Side-chain swaps in a minibinder against a GNAT family acetyltransferase

A tryptophan, set in a helix rich in alanine, is the most distinctive residue of this site on a GNAT family acetyltransferase from Alphaproteobacteria. Beside the helix lie a hydrophobic strand and a loop bearing aspartates.

Target sequence: MSPDTDIIAATVDDASAVVSLWKACGLVVDYNPPMADFLRAVEQPSSTVLLAYEGDELVGSVMVGDDGHRAWIYYLATDPAHQRSGIGQRLVAAAEAWAAARGARKIQLMIRPSNHPVKDFYLATGYSETPRLVMAKWLDKEMTNQQIKDRN

Starting minibinder, 63 residues: MSEYERLRLEALRAARARNPPVLESGIFLPARSPDGRLVILQFSTRDPEEIARIIEERIRRLE

Co-folded model of the target and the binder:
């Protein structure tokens, strides 16, 4: 089969398939509603979810957005049953092409320091570490209150 | 023809209409179907004439 990559931007009609893929990849936690995350990314013109299909089967997805300064990758998912080395690389390259077409000059992502396999994957595709402290604050009062309680 | 094969065909036709296609993003060519849905086509070359031939071949296989 030709290595043609059919990377297609999602619409809302892809939501069920994408959320199922995210669950199969262990990317869903009880506190983050994956459907809302997907729909928001697809709805806004500054972001998208890119899909890899083999025939009619969704085998991968990546979320990419442009905040006006940098492009960012989130939710890179490759179907565990299709763990070939090419699908993840194709998705990342498509996210880069999407970002470059919008005029972005740099694309970034965040990786837990202990996640060596993901770091090695991105190093192999030409990414470099740029160490930074990431400071975060919940804007949701429910999550803010939970964070305060957990400290105490 | 599956919906995804139709989208590929429409994107390839849109890319053909740019004759010769120019790749601005490495070996990728973003293209849109008539309904606006984005397809990102991937090639193994940046040569516009070879890309044009590849596009014609892929269209033929889907038609």
């Amino acid at each position: 089969m030709s290595p043609d990559t059919d990377i297609i931007a999602a619409t809302v009609d892809d939501a069920s398939a994408v959320v199922s893929l995210w669950k199969a990849c262990g990317l869903v936690v009880d506190y983050n509603p994956p459907m809302a995350d997907f729909l928001r990314a697809v709805e806004q013109p500054s972001s998208t979810v890119l899909l890899a299909y083999e025939g009619d089967e969704l085998v991968g997805s990546v979320m990419v957005g442009d905040d006006g300064h940098r492009a960012w990758i989130y939710y890179l998912a490759t179907d565990p049953a299709h763990q070939r080395s090419g699908i993840g690389q194709r998705l990342v390259a498509a996210a880069e092409a999407w970002a470059a077409a919008r005029g972005a000059r740099k694309i970034q992502l965040m990786i837990r320091p202990s996640n060596h396999p993901v770091k090695d994957f991105y190093l192999a595709t030409g990414y470099s570490e740029t160490p930074r402290l990431v400071m975060a604050k919940w804007l949701d009062k429910e999550m803010t209150n939970q964070q305060i309680k957990d400290r105490n | 023809m599956s919906e995804y094969e139709r989208l590929r065909l429409e994107a390839l036709r849109a890319a053909r209409a740019r004759n010769p296609p120019v790749l601005e993003s490495g070996i990728f060519l973003p293209a849109r179907s008539p309904d606006g849905r984005l397809v990102i086509l991937q090639f193994s070359t940046r040569d516009p004439e070879e890309i044009a031939r590849i596009i014609e071949e892929r269209i033929r296989r889907l038609e």

Nothing here has been tested at the bench: the structures and all effects on binding are computed predictions.

At the outset, the binder's second strand pairs with the target's strand, Leu38 and Ile40 forming backbone hydrogen bonds with target Ala9 and Ile7. Its first strand rests against the alanine-rich helix, and its arginines meet target Asp4, Asp6 and Asp14. Each round makes one or two swaps in the binder and is compared with the baseline, the best design so far.

Round 1. The swap p.Phe28His, in the first strand, is predicted to be tolerated, without gain, and the baseline stays. Phe28 lies across target Ala93, Ala94 and Ala97. The histidine variant cannot be placed reliably on the target, so contacts do not explain the tie.

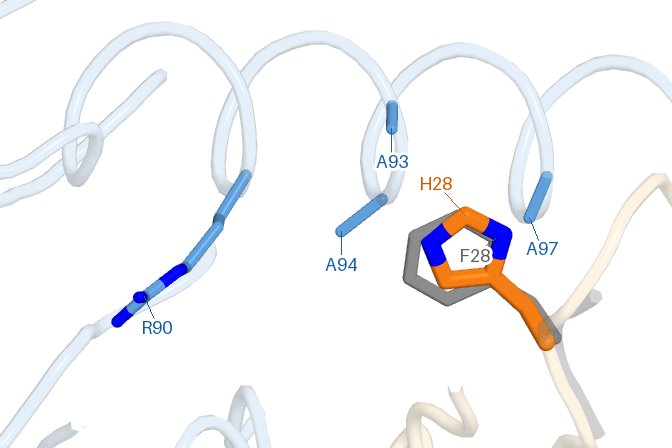
The swap p.Phe28His, with the old side chain in gray, the new one in orange, and target Arg90, Ala93, Ala94 and Ala97 in blue. Only one of the repeated predictions is pictured each time, with dashes for its possible hydrogen bonds; only those that persist from model to model count as bonds in the text.

Round 2. For p.Pro30Phe, also in the first strand, the predicted effect is positive, and the swap is kept. Proline makes no lasting contact, whereas phenylalanine settles against target Ala97, Trp98 and Ala101. The small alanines probably leave room for the ring to cover nonpolar surface beside the tryptophan.

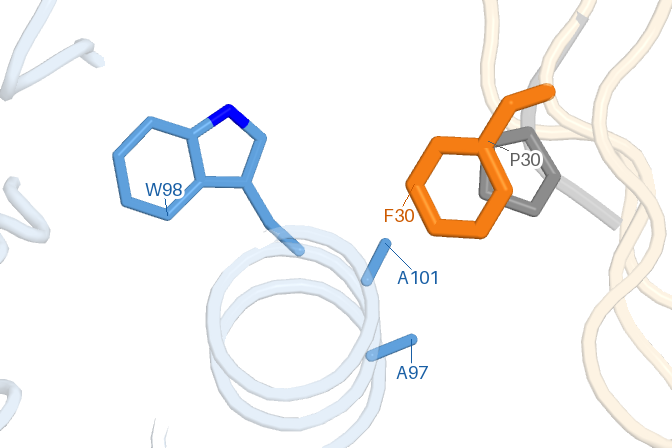
The swap p.Pro30Phe with target Ala97, Trp98 and Ala101.

Round 3. In the second strand, p.Leu41Ile is predicted to be harmless but no improvement, and is not adopted. Both isomers touch target Asp6, suggesting that the position of the branch matters little. Binder Leu38 loses its packing against target Ala9 at no evident cost.

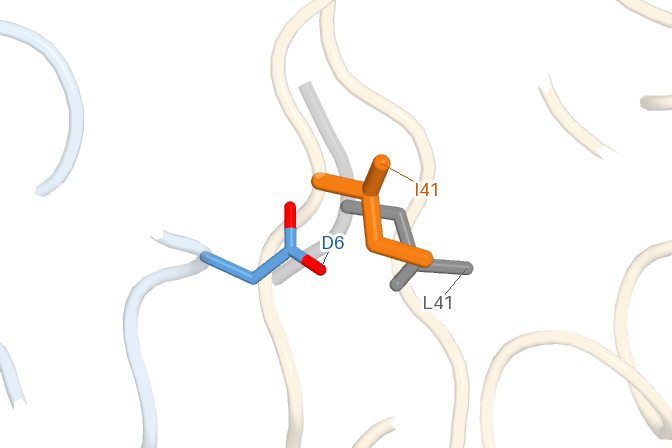
The swap p.Leu41Ile beside target Asp6.

Round 4. The pair p.Arg8Gln and p.Leu41Ile comes out ahead in the prediction, and both enter the baseline. In the first helix, Gln8 replaces arginine's salt bridge to target Asp6 with a hydrogen bond and retains the bond to the backbone of target Asp4. Position 41 still touches Asp6, and binder Ile40 gains contact with target Ala94. Since p.Leu41Ile alone makes no difference, glutamine probably supplies the gain, perhaps because a shorter donor fits this loop better.

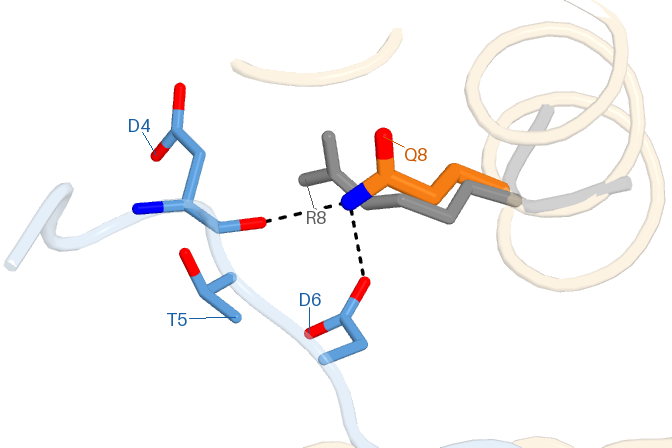
The swap p.Arg8Gln with target Asp4, Thr5 and Asp6.

Round 5. Together, p.Leu7Met and p.Ile40Val are predicted to be severely damaging, and are dropped. Met7, in the first helix, touches target Ile8 as leucine does. Val40 keeps the strand pairing and the contacts with target Ile7 and Ala94, but no longer reaches Leu50. An underfilled hydrophobic hollow is a plausible cause, although methionine may share the blame.

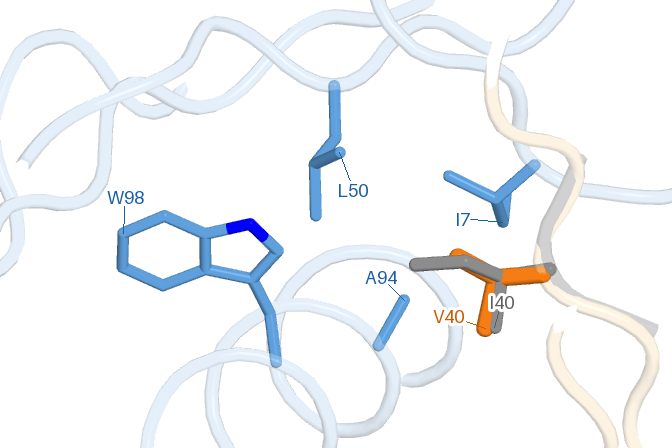
The swap p.Ile40Val among target Ile7, Leu50, Ala94 and Trp98.

Round 6. The swap p.Tyr4Phe, in the first helix, is predicted to destabilize the complex, so tyrosine stays. The ring still lies against target Ile8 and Tyr53, but a hydrogen bond to the backbone of target Asp6 gives way to simple packing. Binder Ser25 also loses its bond to the backbone of target Ala97. The tyrosine hydroxyl appears useful where nonpolar surface borders polar groups.

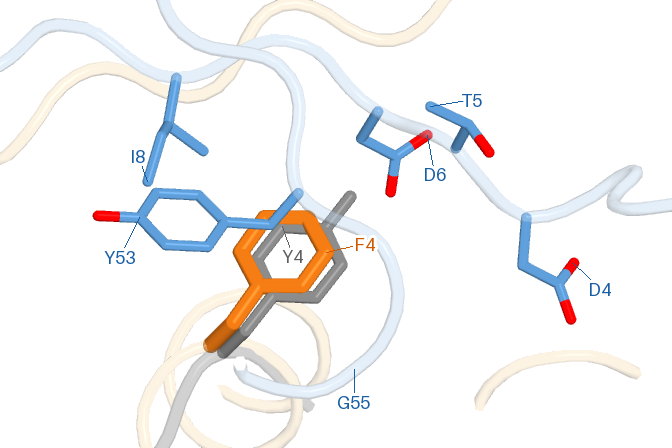
The swap p.Tyr4Phe with target Asp6, Ile8, Tyr53 and their neighbors.

Round 7. With p.Leu7Asn and p.Leu38Phe, the design comes out far behind in the prediction and is discarded. In the baseline, these leucines meet target Ile8 and Ala9, respectively; the variant has no dependable modelled placement. Polar asparagine may suit the isoleucine poorly, but the two swaps cannot be separated here.

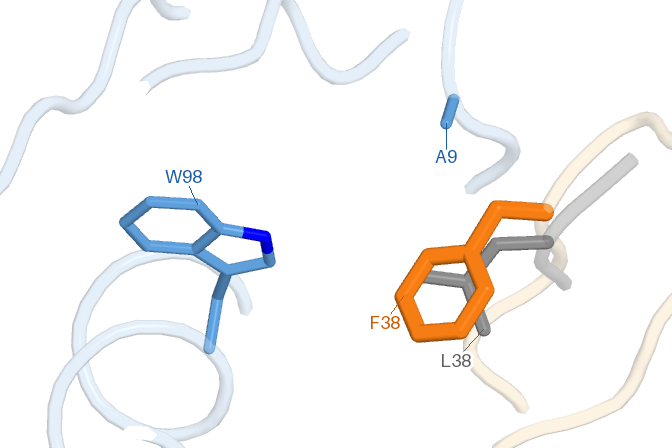
The swap p.Leu38Phe with target Ala9 and Trp98.

Round 8. Combining p.Glu3Arg with p.Leu38Phe has a negative predicted effect, and neither is retained. Glu3, in the first helix, only grazes target Asp56, while Arg3 makes a backbone hydrogen bond to it and a salt bridge with target Asp14. Phe38 keeps its hold on target Ala9 and adds Leu50 and Trp98, and binder Arg37 gains a hydrogen bond to target Thr11. These added contacts leave the setback unexplained.

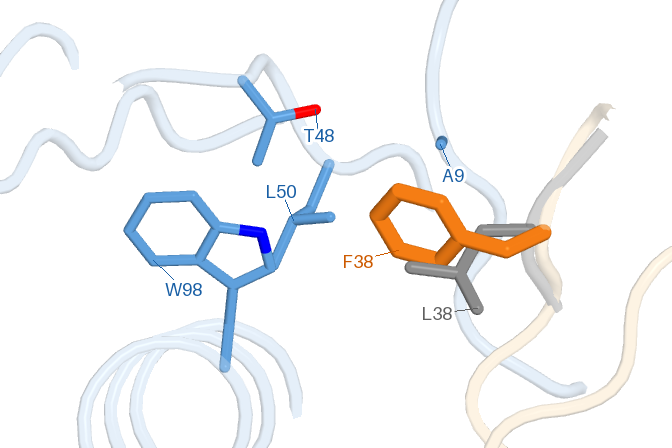
The swap p.Leu38Phe among target Ala9, Thr48, Leu50 and Trp98.

Round 9. On its own, p.Ile40Trp is predicted to be very harmful, and isoleucine remains. Ile40 fits between target Ile7, Leu50 and Ala94, whereas the tryptophan variant yields no trustworthy arrangement of the complex. The indole is probably too bulky to fit there while the strands stay paired.

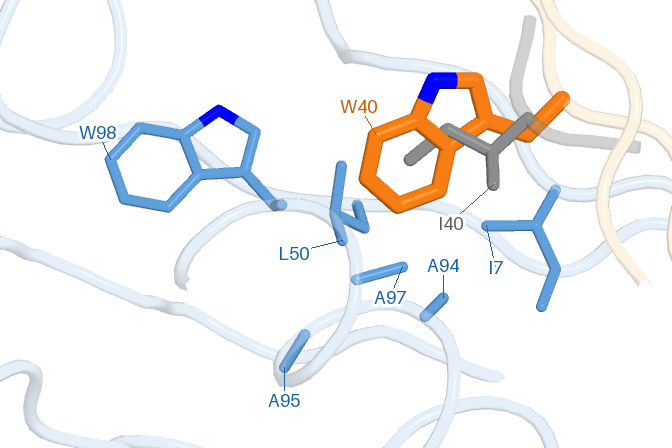
The swap p.Ile40Trp with target Ile7, Leu50, Ala94, Trp98 and their neighbors.

Round 10. The variant carrying p.Ser2His and p.Gln42Phe falls behind in the prediction and is set aside. Near the binder's amino terminus, His2 keeps serine's contact with target Gly55 and adds Asp56. In the second strand, Phe42 covers target Arg90, Ala93 and Ala94, where glutamine merely brushes Arg90. Binder Ser25 loses its hydrogen bond to target Ala97, but the contacts do not clearly implicate either swap.

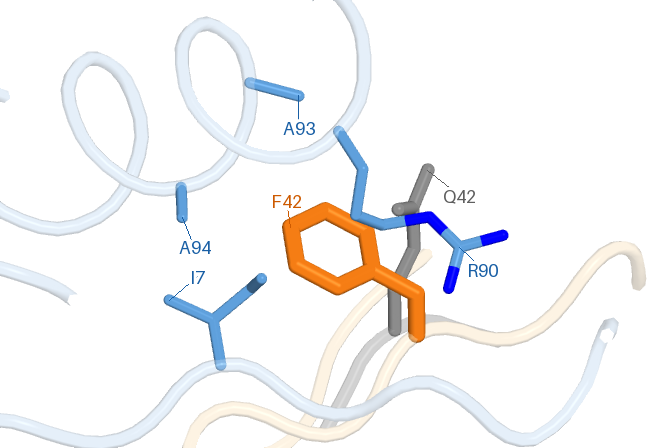
The swap p.Gln42Phe with target Ile7, Arg90, Ala93 and Ala94.

Round 11. The swaps p.Leu7Val and p.Arg37Met are predicted to destabilize the complex greatly, leaving the baseline unchanged. Val7 loses leucine's contact with target Ile8. In the second strand, Met37 gives up arginine's salt bridge with target Asp14, its hydrogen bond to the Ala9 backbone and its packing against Thr11. Binder Gln8 and Arg58 also lose contacts with target Asp4, and Ser25 its bond to target Ala97. Lost charge pairing and lost nonpolar cover may both contribute.

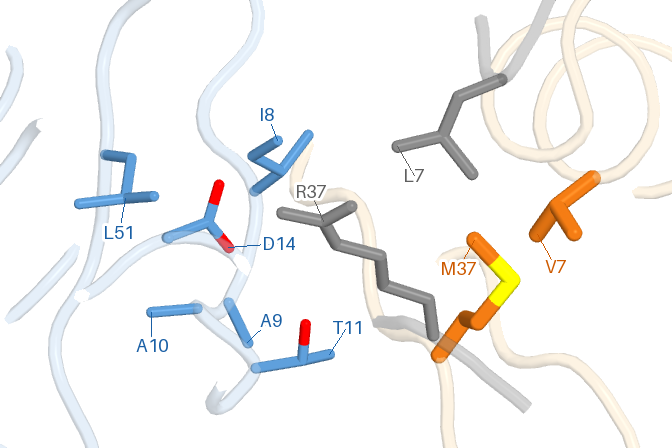
The swaps p.Arg37Met and p.Leu7Val with target Ile8, Ala9, Ala10, Thr11, Asp14 and Leu51.

Round 12. For p.Phe30Gln with p.Arg37Gln, the predicted effect is strongly negative, and both are rejected. The variant's position on the target is uncertain, so only the old contacts offer a clue. Glutamine presumably replaces neither the aromatic face against target Trp98 nor the positive charge at target Asp14, though the share of each loss is unknown.

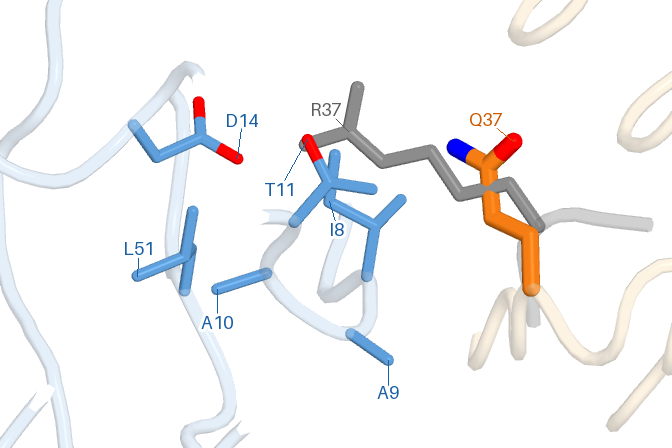
The swap p.Arg37Gln with target Ala9, Thr11, Asp14 and their neighbors.

Round 13. In a binder loop, p.Leu23Arg is predicted to be damaging and is not kept. Neither side chain holds a contact with the target. Nearby, binder Ser25 lets go of target Ala97 altogether, while binder Glu3 gains a backbone hydrogen bond to target Asp56. The effect may be indirect, through the shape of the loop.

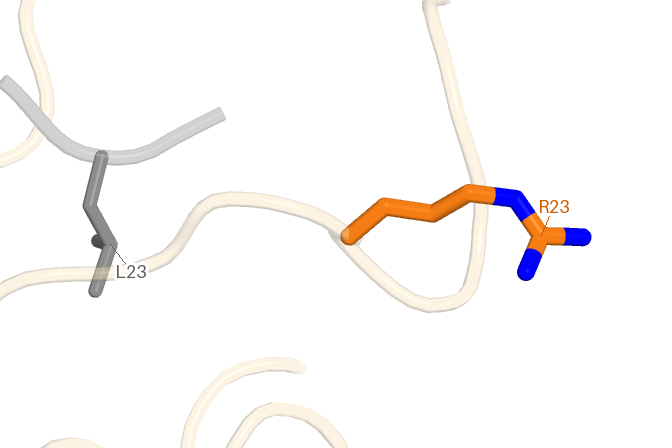
The swap p.Leu23Arg, with the old binder superimposed on the new pose and no target residue near enough to draw.

Round 14. Made together, p.Tyr4Met and p.Ile40Phe are predicted to be harmful, and the baseline stands. Met4 keeps contact with target Tyr53 but trades Asp6 and Ile8 for Gly55 and a backbone hydrogen bond to Asp56. Phe40 retains isoleucine's contacts and reaches target Trp98, while binder Phe30 loses that tryptophan and binder Gln8 loses its bond to target Asp6. The phenylalanines may compete for Trp98, but neither swap is isolated.

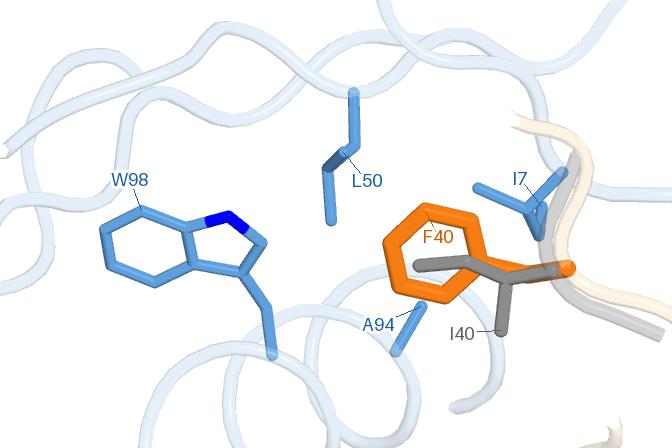
The swap p.Ile40Phe among target Ile7, Leu50, Ala94 and Trp98.

Round 15. The combination of p.Phe28His and p.Pro34Ala is predicted to be advantageous and becomes the baseline. His28 rests on target Ala93 and Ala97 just as phenylalanine does, and loop position 34 has no persistent target contact before or after. The contacts do not account for the gain. Histidine alone ties in round 1, but on an earlier baseline, so the credit remains with the pair.

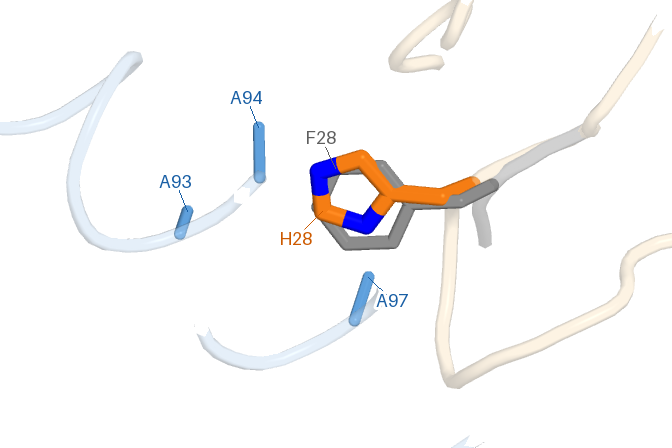
The swap p.Phe28His with target Ala93, Ala94 and Ala97.

Round 16. With p.His28Leu and p.Phe30Glu, the predicted effect is sharply negative, and neither goes forward. Leu28 preserves the contacts with target Ala93 and Ala97. Glu30 abandons target Ala97, Trp98 and Ala101 for a salt bridge with Arg102, which also comes close to the like charge of binder Arg32. Binder Leu38 regains packing against target Ala9, and Ser25 loses its bond to target Ala97. Uncovering the tryptophan patch is a likely cause, consistent with round 2, though leucine may contribute.

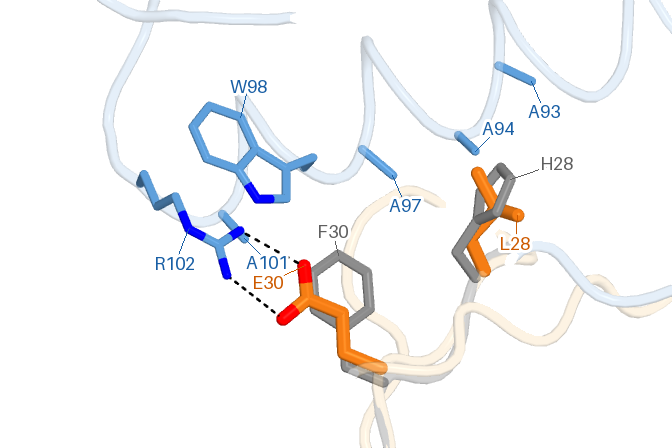
The swaps p.Phe30Glu and p.His28Leu with target Ala93, Ala94, Ala97, Trp98, Ala101 and Arg102.

Round 17. The loop swap p.Ser25Ala comes out behind in the prediction, so serine is retained. Alanine still touches target Ala97 but lacks the hydroxyl that bonds to its backbone. Binder Ile40 loses contact with target Ala94, while binder Gln42 gains hydrogen bonds to target Arg90, suggesting a small shift in how the binder sits.

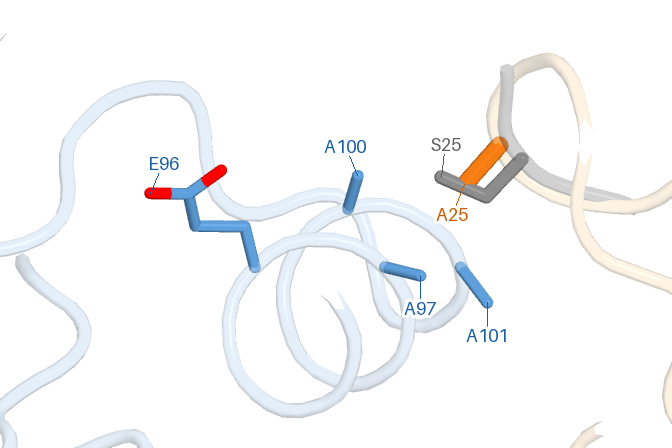
The swap p.Ser25Ala with target Glu96, Ala97, Ala100 and Ala101.

Round 18. At the same position, p.Ser25Gly comes out level in the prediction, and the baseline holds. Glycine only skims target Ala97, and binder Gln42 again bonds to target Arg90. Because glycine also lacks the hydroxyl, the missing hydrogen bond cannot by itself explain alanine's penalty. The loop's conformational preferences may matter more.

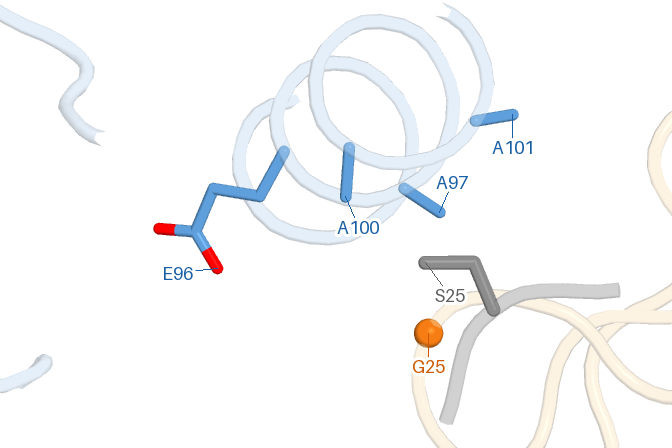
The swap p.Ser25Gly with target Glu96, Ala97, Ala100 and Ala101.

The best design is that of round 15, carrying p.Arg8Gln, p.Phe28His, p.Pro30Phe, p.Pro34Ala and p.Leu41Ile. It comes out far ahead of the starting design in the prediction, and its interface is modelled with confidence.

Final sequence: MSEYERLQLEALRAARARNPPVLESGIHLFARSADGRLVIIQFSTRDPEEIARIIEERIRRLE

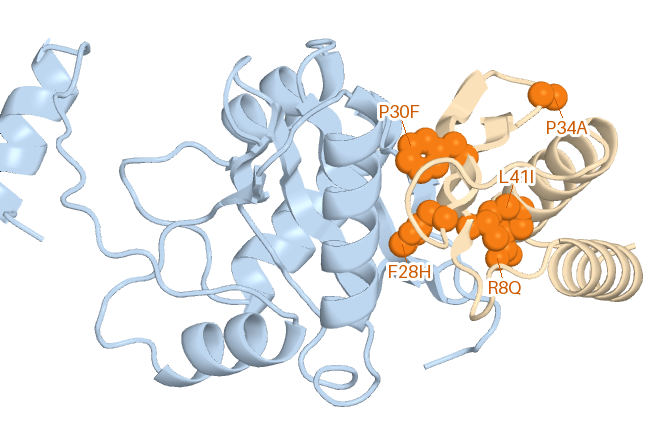
The whole final complex, with the target in pale blue, the binder in pale orange and the side chains that differ from the start as orange spheres.

For this target, the predictions favor a binder that pairs its backbone at positions 38 and 40 with target Ala9 and Ile7 and covers the adjacent helix. The clearest single gain is phenylalanine at binder position 30, against target Ala97, Trp98 and Ala101. Position 40 fares best with a medium-sized hydrophobe, isoleucine, that reaches target Leu50. Tyrosine is preferred at position 4, over target Ile8 and Tyr53, and glutamine at position 8, facing the acidic loop that binder Arg58 and Arg61 also engage. Paired swaps suggest keeping binder Leu7 against target Ile8 and binder Arg37 against target Asp14. Binder position 28 accepts histidine or phenylalanine, position 41 leucine or isoleucine, and position 25 serine or glycine.

The predictions disfavor tryptophan at binder position 40, phenylalanine at 4, alanine at 25 and arginine at 23. On the evidence of paired swaps, they also discourage polar residues at 30, neutral ones at 37, valine at 40, and phenylalanine at 38, 40 or 42, even where the larger ring touches more of the target.